The target is a KTSC domain-containing protein from Azoarcus.

Target sequence: MERYQNLSGRSSITGYEIGDGQIVVEYDDGSAYLFTKGSVGAGSVTEMARLARSGYGLYSYIAAVVKKRRAKRIR

Starting nanobody, numbered sequentially along the chain: QVQLQESGGGLVQPGGSLRLSCAASGTFGKSLIVGWYRQAPGKERELVASILLSGSAKYAESVEGRFTISRDNVKNTLYLQMNSLKPEDTAMYYCRDFPTDSWGQGTQVTVSS

Backbone model:
């Protein structure tokens, strides 16, 4: 699990892990979600991975474009 | 598509140990997250442990310190080492591939005096 840098200081995202066409996102309440290219599209997984590594904008992207309800809650 | 088959269950005394295996096919070794669930009679299925491709693991509070999840991504195999077993650990144990939402048929663990 990689630490999300949270450069804005306002995101509840604390961590992520990137796989082939997959990303897990962890939040400060201990919850975590799996996003796959099958659930959100390959383009969205790619953009989420870019934002995760950059430390900025991942929360907003999920809220506006992808939505958590398209993810699989894993904890 | 992933196919899963659990093994290693059985009858054991309290305080004993068992090691469960889940033999898998397909993309299992590339799956970002896999895990073990269990279901006791009359109860809902619950997550026991999950493990990321990196090896980062999480456990249910009731099993933390006693169970260890591990994976061999080359052999497409998931393991659960269960130590200090208690009667309340009695359940059918299932492995799951989260990305494909695939489940095995389960292996029975029975802990009794």
């Amino acid at each position: 699990m990689e630490r999300y840098q949270n450069l804005s200081g306002r995101s509840s995202i604390t961590g992520y892990e990137i796989g082939d066409g997959q990303i897990v996102v962890e939040y400060d309440d201990g919850s975590a979600y799996l996003f796959t290219k099958g659930s959100v599209g390959a383009g969205s997984v790619t953009e989420m991975a870019r934002l995760a590594r950059s430390g900025y904008g991942l929360y907003s992207y999920i809220a506006a474009v992808v939505k958590k309800r398209r993810a699989k809650r894993i904890r | 598509q992933v196919q899963l088959q659990e093994s290693g269950g059985g009858l054991v005394q309290p305080g004993g140990s068992l090691r469960l295996s889940c033999a898998a096919s397909g993309t299992f070794g590339k799956s970002l997250i896999v895990g073990w669930y269990r279901q006791a009679p009359g109860k809902e299925r619950e997550l026991v442990a999950s493990i990321l491709l990196s090896g980062s693991a999480k456990y249910a509070e009731s099993v933390e310190g006693r169970f260890t999840i591990s994976r061999d991504n080359v052999k497409n195999t998931l393991y659960l080492q269960m130590n200090s077993l208690k009667p309340e650990d009695t359940a059918m144990y299932y492995c799951r591939d989260f990305p494909t939402d695939s489940w095995g048929q389960g292996t029975q663990v029975t802990v009794s005096s």

All structures and binding outcomes here come from computation, and none has been measured.

Step 1 makes L52F/L53R/R96E in the binder, and the set is expected to hurt. In CDR3, Glu96 turns a like-charge encounter with target Lys72 into a salt bridge. In CDR2, Phe52 covers target Met1, Glu17 and Val24 as leucine did, while Arg53 finds no lasting partner. Binder Lys30 and Ser54 lose backbone hydrogen bonds to target Gln22 and Glu17, respectively, which may outweigh the new charge pair. The starting design remains the running best.

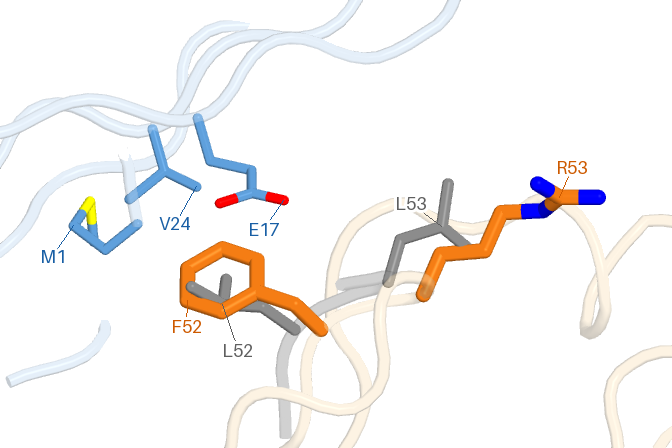
L52F and L53R near target Met1, Glu17 and Val24, with old side chains gray, new ones orange and target residues blue. Throughout, dashed lines are the polar contacts of just the one model drawn; the text follows the consensus of the predictions, so the two can differ.

Step 2, L32V/S56V/K58S, is expected to give a stronger binder. Val32 in CDR1 gives up leucine's contacts with target Ile18 and Ile23, but still rests on Glu17, Gly19, Gln22 and Val24 and keeps its backbone hydrogen bond to Gln22. In CDR2, Val56 lays a nonpolar surface against target Met1, which serine only grazed, and Ser58 removes a positive charge beside target Arg75. Binder Ile33 gains target Val24 and binder Ser54 bonds to the Met1 backbone, though binder Lys30 loses its bond to Gln22. Better packing and less repulsion could both contribute. All three mutations enter the running best.

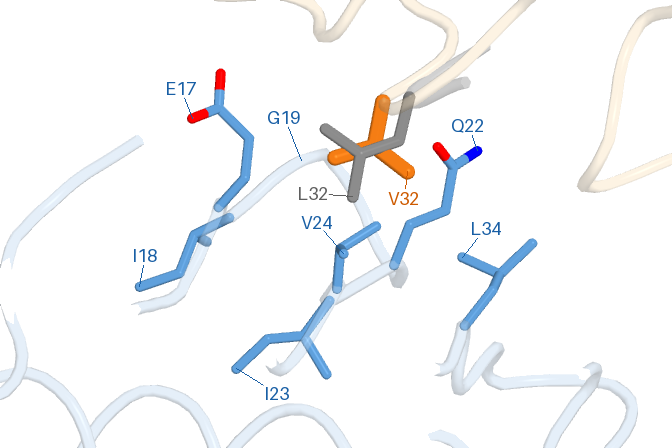
L32V beside target Glu17, Ile18, Gly19, Gln22, Ile23 and Val24.

Step 3 tries S50F/L53E/V56G, which is computed to be strongly unfavorable. The complex cannot be placed reliably, so only the old contacts offer clues. Gly56 removes the side chain that covered target Met1, Glu53 brings negative charge near target Glu17, and Phe50 adds bulk near target Arg75.

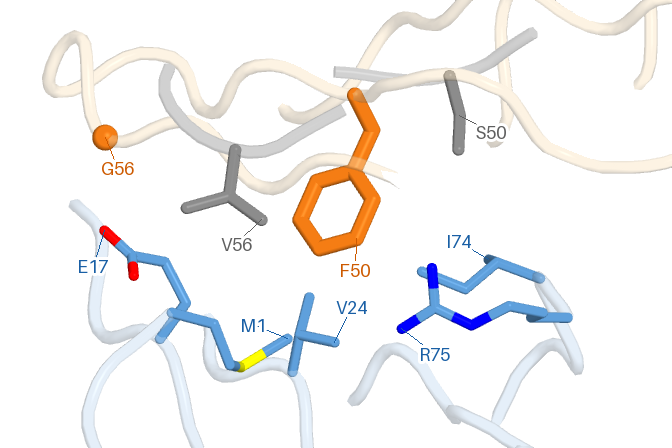
S50F and V56G with target Met1, Glu17, Val24, Ile74 and Arg75.

With S31T/L52I/R96G, step 4 is expected to yield a much weaker binder, and its position on the target is uncertain. Binder Ser31 only brushed target Gln22, and Arg96 sat by the like-charged target Lys72. Ile52 reshapes a side chain that lay on target Met1, Glu17 and Val24. These contacts do not single out a cause.

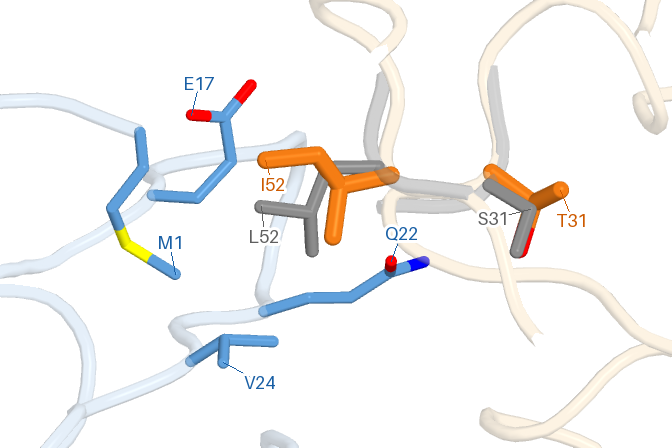
L52I and S31T with target Met1, Glu17, Gln22 and Val24.

Step 5 introduces V32Q/S50I and is expected to hurt badly. No dependable arrangement emerges. Binder Val32 sat snugly on the target strands around Gly19 and Val24, where a longer, polar glutamine may fit poorly, although the added bulk of Ile50 could also be responsible.

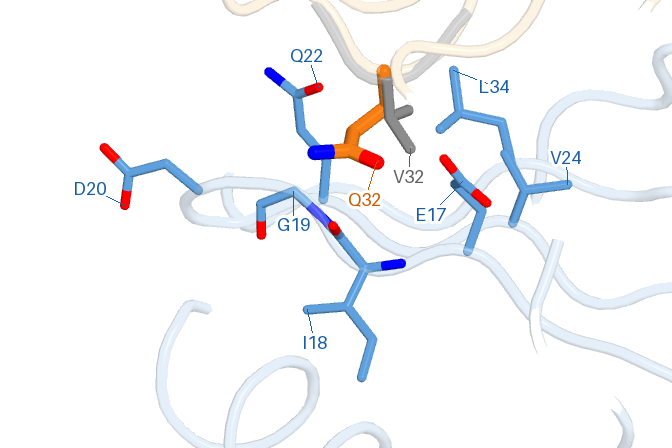
V32Q, laid onto the earlier design's pose, near target Glu17, Gly19, Gln22 and Val24.

In step 6, L53I/S54T/F98Y is computed to be highly unfavorable, conservative as the mutations look. Binder Ser54 hydrogen-bonded to target Glu17 and the Met1 backbone. Thr54 merely skims both, perhaps because its methyl group disturbs the geometry. Ile53 stays peripheral. Tyr98 in CDR3 still lies on target Ile74 but lacks phenylalanine's backbone bond to target Lys72. Binder Asp101 gains contact with Lys72, while binder Ile33 and Leu52 lose target Leu34 and Val24, respectively. The missing hydrogen bonds are a likely cost.

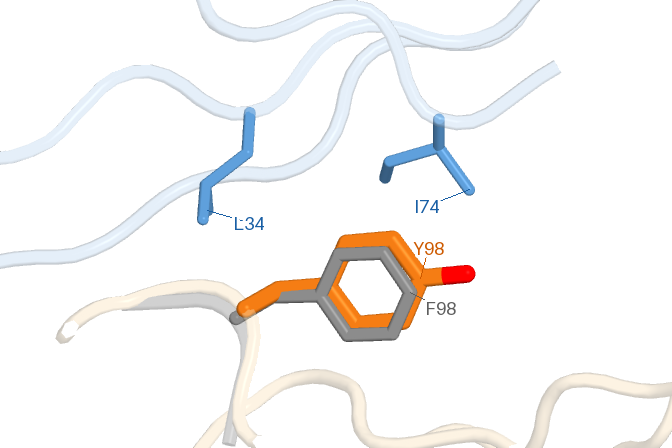
F98Y beside target Leu34 and Ile74.

Step 7 combines S31F/V32I/S50G, and the result is expected to be a far weaker binder with no well-defined placement. Ile32 enlarges a close contact with the target strands, though leucine once fitted there, so size alone is a poor explanation. Phe31 and Gly50 replace serines that made only glancing contact with target Gln22 and Arg75, leaving the cause unresolved.

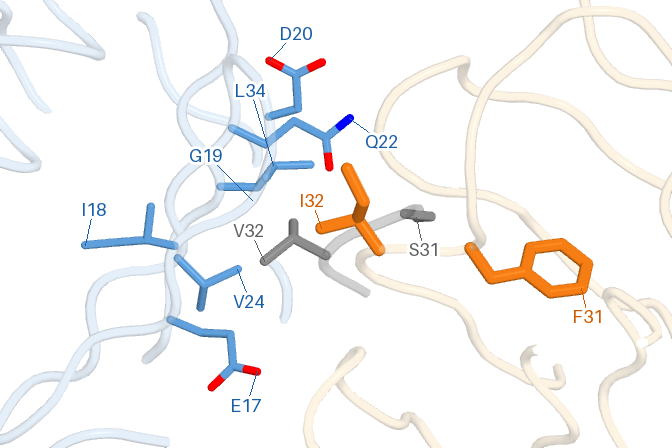
V32I and S31F, laid onto the earlier design's pose, near target Glu17, Gly19, Gln22 and Val24.

F98A/P99F, in step 8, is expected to hurt severely. The model offers no trustworthy complex. Ala98 removes the ring that covered target Ile74, and Phe99 replaces a compact, rigid proline that rested on target Gln22 and Leu34. Lost packing or a change in CDR3 shape could account for it.

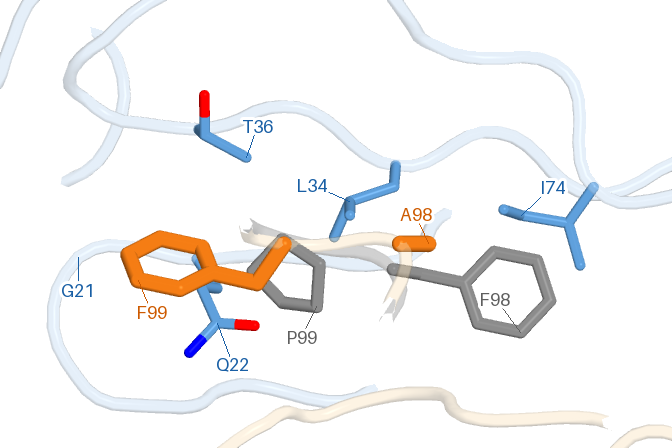
P99F and F98A with target Gln22, Leu34, Thr36 and Ile74.

Step 9 tests L53A/V56I/P99K, computed to be very unfavorable, with the binding arrangement left in doubt. Lys99 puts a flexible, charged chain where proline met target Gln22 and the nonpolar Leu34, a plausible mismatch. However, Ala53 also trims a light contact near target Glu17, and Ile56 enlarges the group facing target Met1.

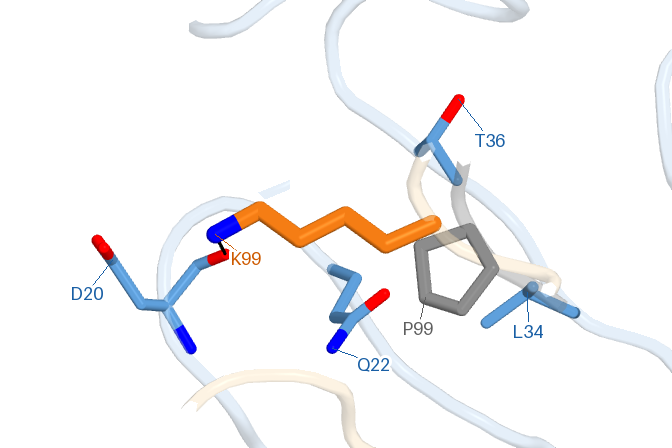
P99K near target Asp20, Gln22, Leu34 and Thr36.

For step 10 the mutations are L52I/L53Q/D101P, and a much weaker binder is expected. Its placement is unreliable. Binder Leu53 and Asp101 had only faint contacts, with the target's Glu17 to Gly19 stretch and Lys72 respectively, but proline may distort CDR3. Ile52 appears in another large setback, again without being tested alone.

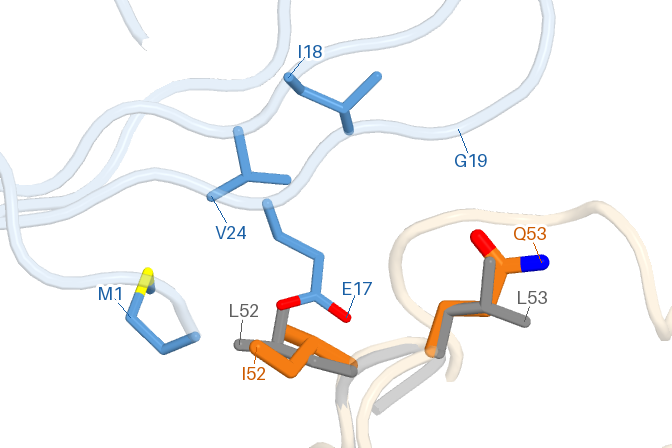
L52I and L53Q, laid onto the earlier design's pose, near target Met1, Glu17, Ile18, Gly19 and Val24.

Step 11 makes L52V/S58R, which is expected to help greatly. Arg58 forms a salt bridge with target Glu26 and lies against target Arg75 despite their shared charge. Flat guanidinium groups can stack, and the nearby acid may offset the repulsion. The starting lysine at this position met Arg75 without that bridge. The smaller Val52 keeps target Met1 and Glu17 but releases Val24. Binder Val32 now reaches target Ile18 and binder Leu53 settles on Glu17, suggesting a closer fit. Both mutations join the running best, and they share the credit.

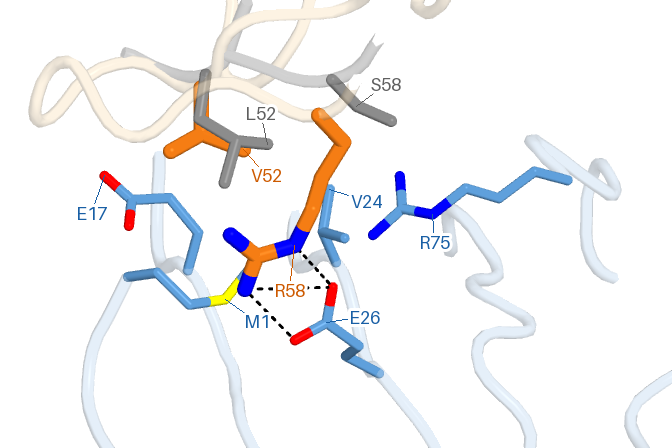
L52V and S58R with target Met1, Glu17, Val24, Glu26 and Arg75.

Step 12, V52T/L53I, is computed to be unfavorable. Thr52 is close to valine in shape and adds a hydrogen bond to target Glu17, but it loses target Met1. Ile53 touches Glu17 as leucine did, and binder Val32 slips off target Ile18. The new polar bond seems not to repay the lost packing.

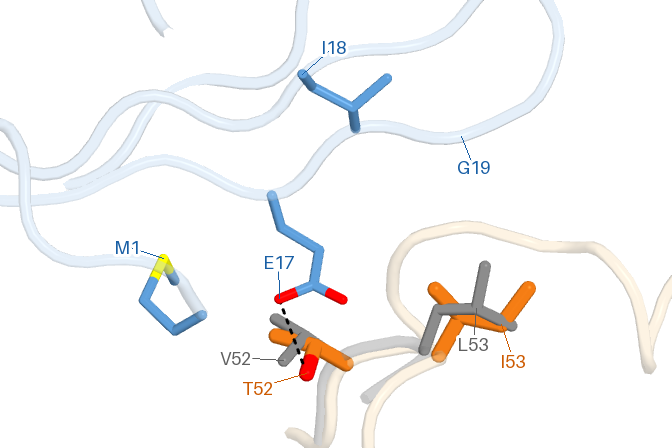
V52T and L53I beside target Met1, Glu17, Ile18 and Gly19.

In step 13, V52R/R58Y is expected to hurt substantially. Tyr58 still leans on target Arg75 but cannot form the salt bridge to target Glu26. Arg52 touches target Glu17 without a salt bridge, leaves Met1 and brings its charge close to Arg75. Binder Val32 and Leu53 also lose their hold on target Ile18 and Glu17, respectively. The positive charge appears to be worth more at position 58.

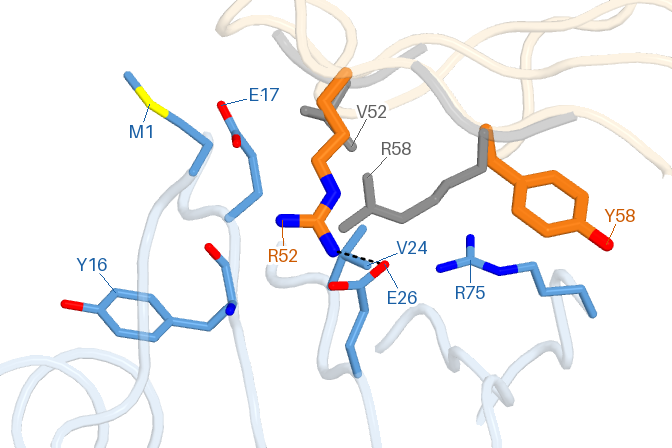
V52R and R58Y with target Met1, Glu17, Val24, Glu26 and Arg75.

Step 14 brings I33S/R58K, expected to make a far weaker binder that the model cannot position with confidence. Ser33 strips away the CDR1 side chain that spanned the nonpolar target residues Val24 and Ile74. Lys58 preserves charge but lacks arginine's reach and flat end for engaging target Glu26 and Arg75. Either change could matter.

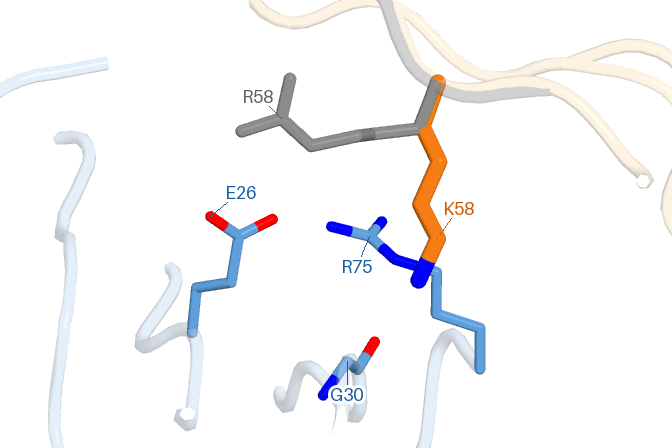
R58K, laid onto the earlier design's pose, near target Glu26, Gly30 and Arg75.

The R58G/D101G pair of step 15 is computed to be strongly unfavorable. In the running best, binder Arg58 forms a salt bridge with target Glu26, and binder Asp101 forms one with target Lys72. Neither glycine keeps a stable contact, and binder framework residue Leu47 comes away from target Ile74. Losing these charge pairs probably loosens this side of the interface.

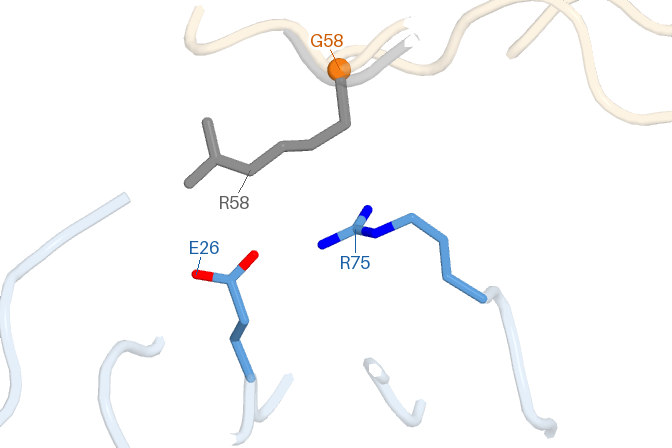
R58G beside target Glu26 and Arg75.

Step 16 applies V52A/V56I/F98H and is expected to hurt a great deal. Ala52 retains target Glu17 but no longer reaches Met1, which Ile56 covers as valine did. The more polar His98 stays on target Ile74 but loses the backbone bond to target Lys72, as tyrosine did. Binder Leu47 gains contact with target Arg75, apparently too little to compensate.

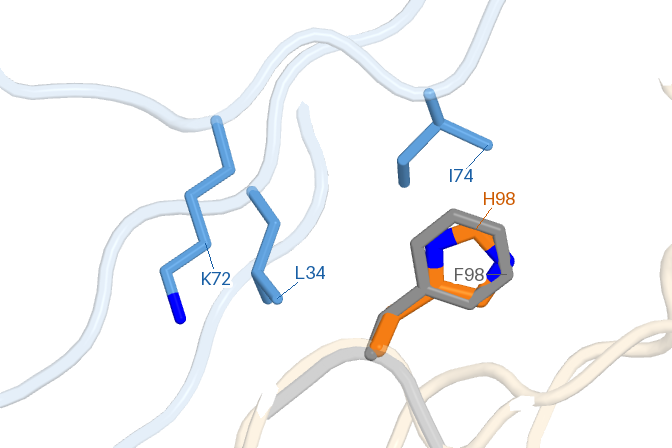
F98H with target Leu34, Lys72 and Ile74.

The overall best is the step 11 design, carrying L32V/L52V/S56V/K58R relative to the start. It is expected to be a much stronger binder than the starting nanobody, and its modelled interface is confident.

Final sequence: QVQLQESGGGLVQPGGSLRLSCAASGTFGKSVIVGWYRQAPGKERELVASIVLSGVARYAESVEGRFTISRDNVKNTLYLQMNSLKPEDTAMYYCRDFPTDSWGQGTQVTVSS

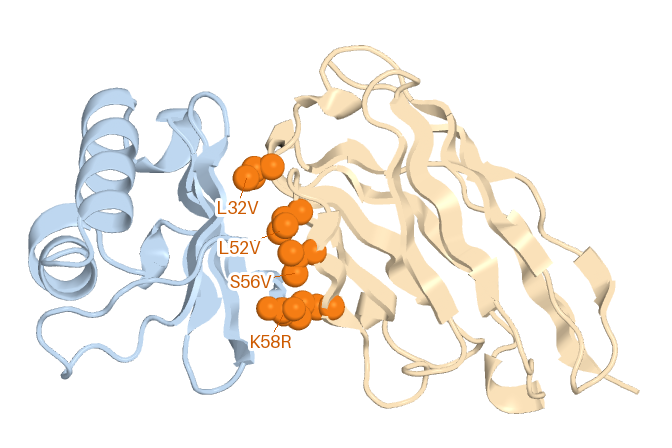
The whole final complex, with the target pale blue, the binder pale orange and side chains that differ from the start as orange spheres.

The predictions favor a binder that covers this target's strands with compact nonpolar side chains and pairs with the charges alongside. Since every step changed several residues, the preferences at single positions are inferences. In CDR1, Val32 suits the surface from target Glu17 to Val24 while its backbone bonds to Gln22, and Ile33 spans target Val24 and Ile74. In CDR2, Val52 and Val56 cover target Met1, Leu53 rests on Glu17, and the small, polar Ser54 hydrogen-bonds to both. Binder Arg58 pairs with target Glu26 and lies against Arg75, to which binder Ser50 also bonds. In CDR3, the predictions favor Phe98 on target Ile74 with its backbone bonded to Lys72, Pro99 on target Gln22 and Leu34, and an acidic Asp101 facing Lys72.

They disfavor sets of mutations that make binder positions 32, 33 or 52 polar, replace Ser50, Ser54, Phe98 or Pro99, or remove Arg58. They also caution against judging by one contact: designs that gained a salt bridge at position 96 or a hydrogen bond at position 52 lost contacts elsewhere and are expected to bind more weakly.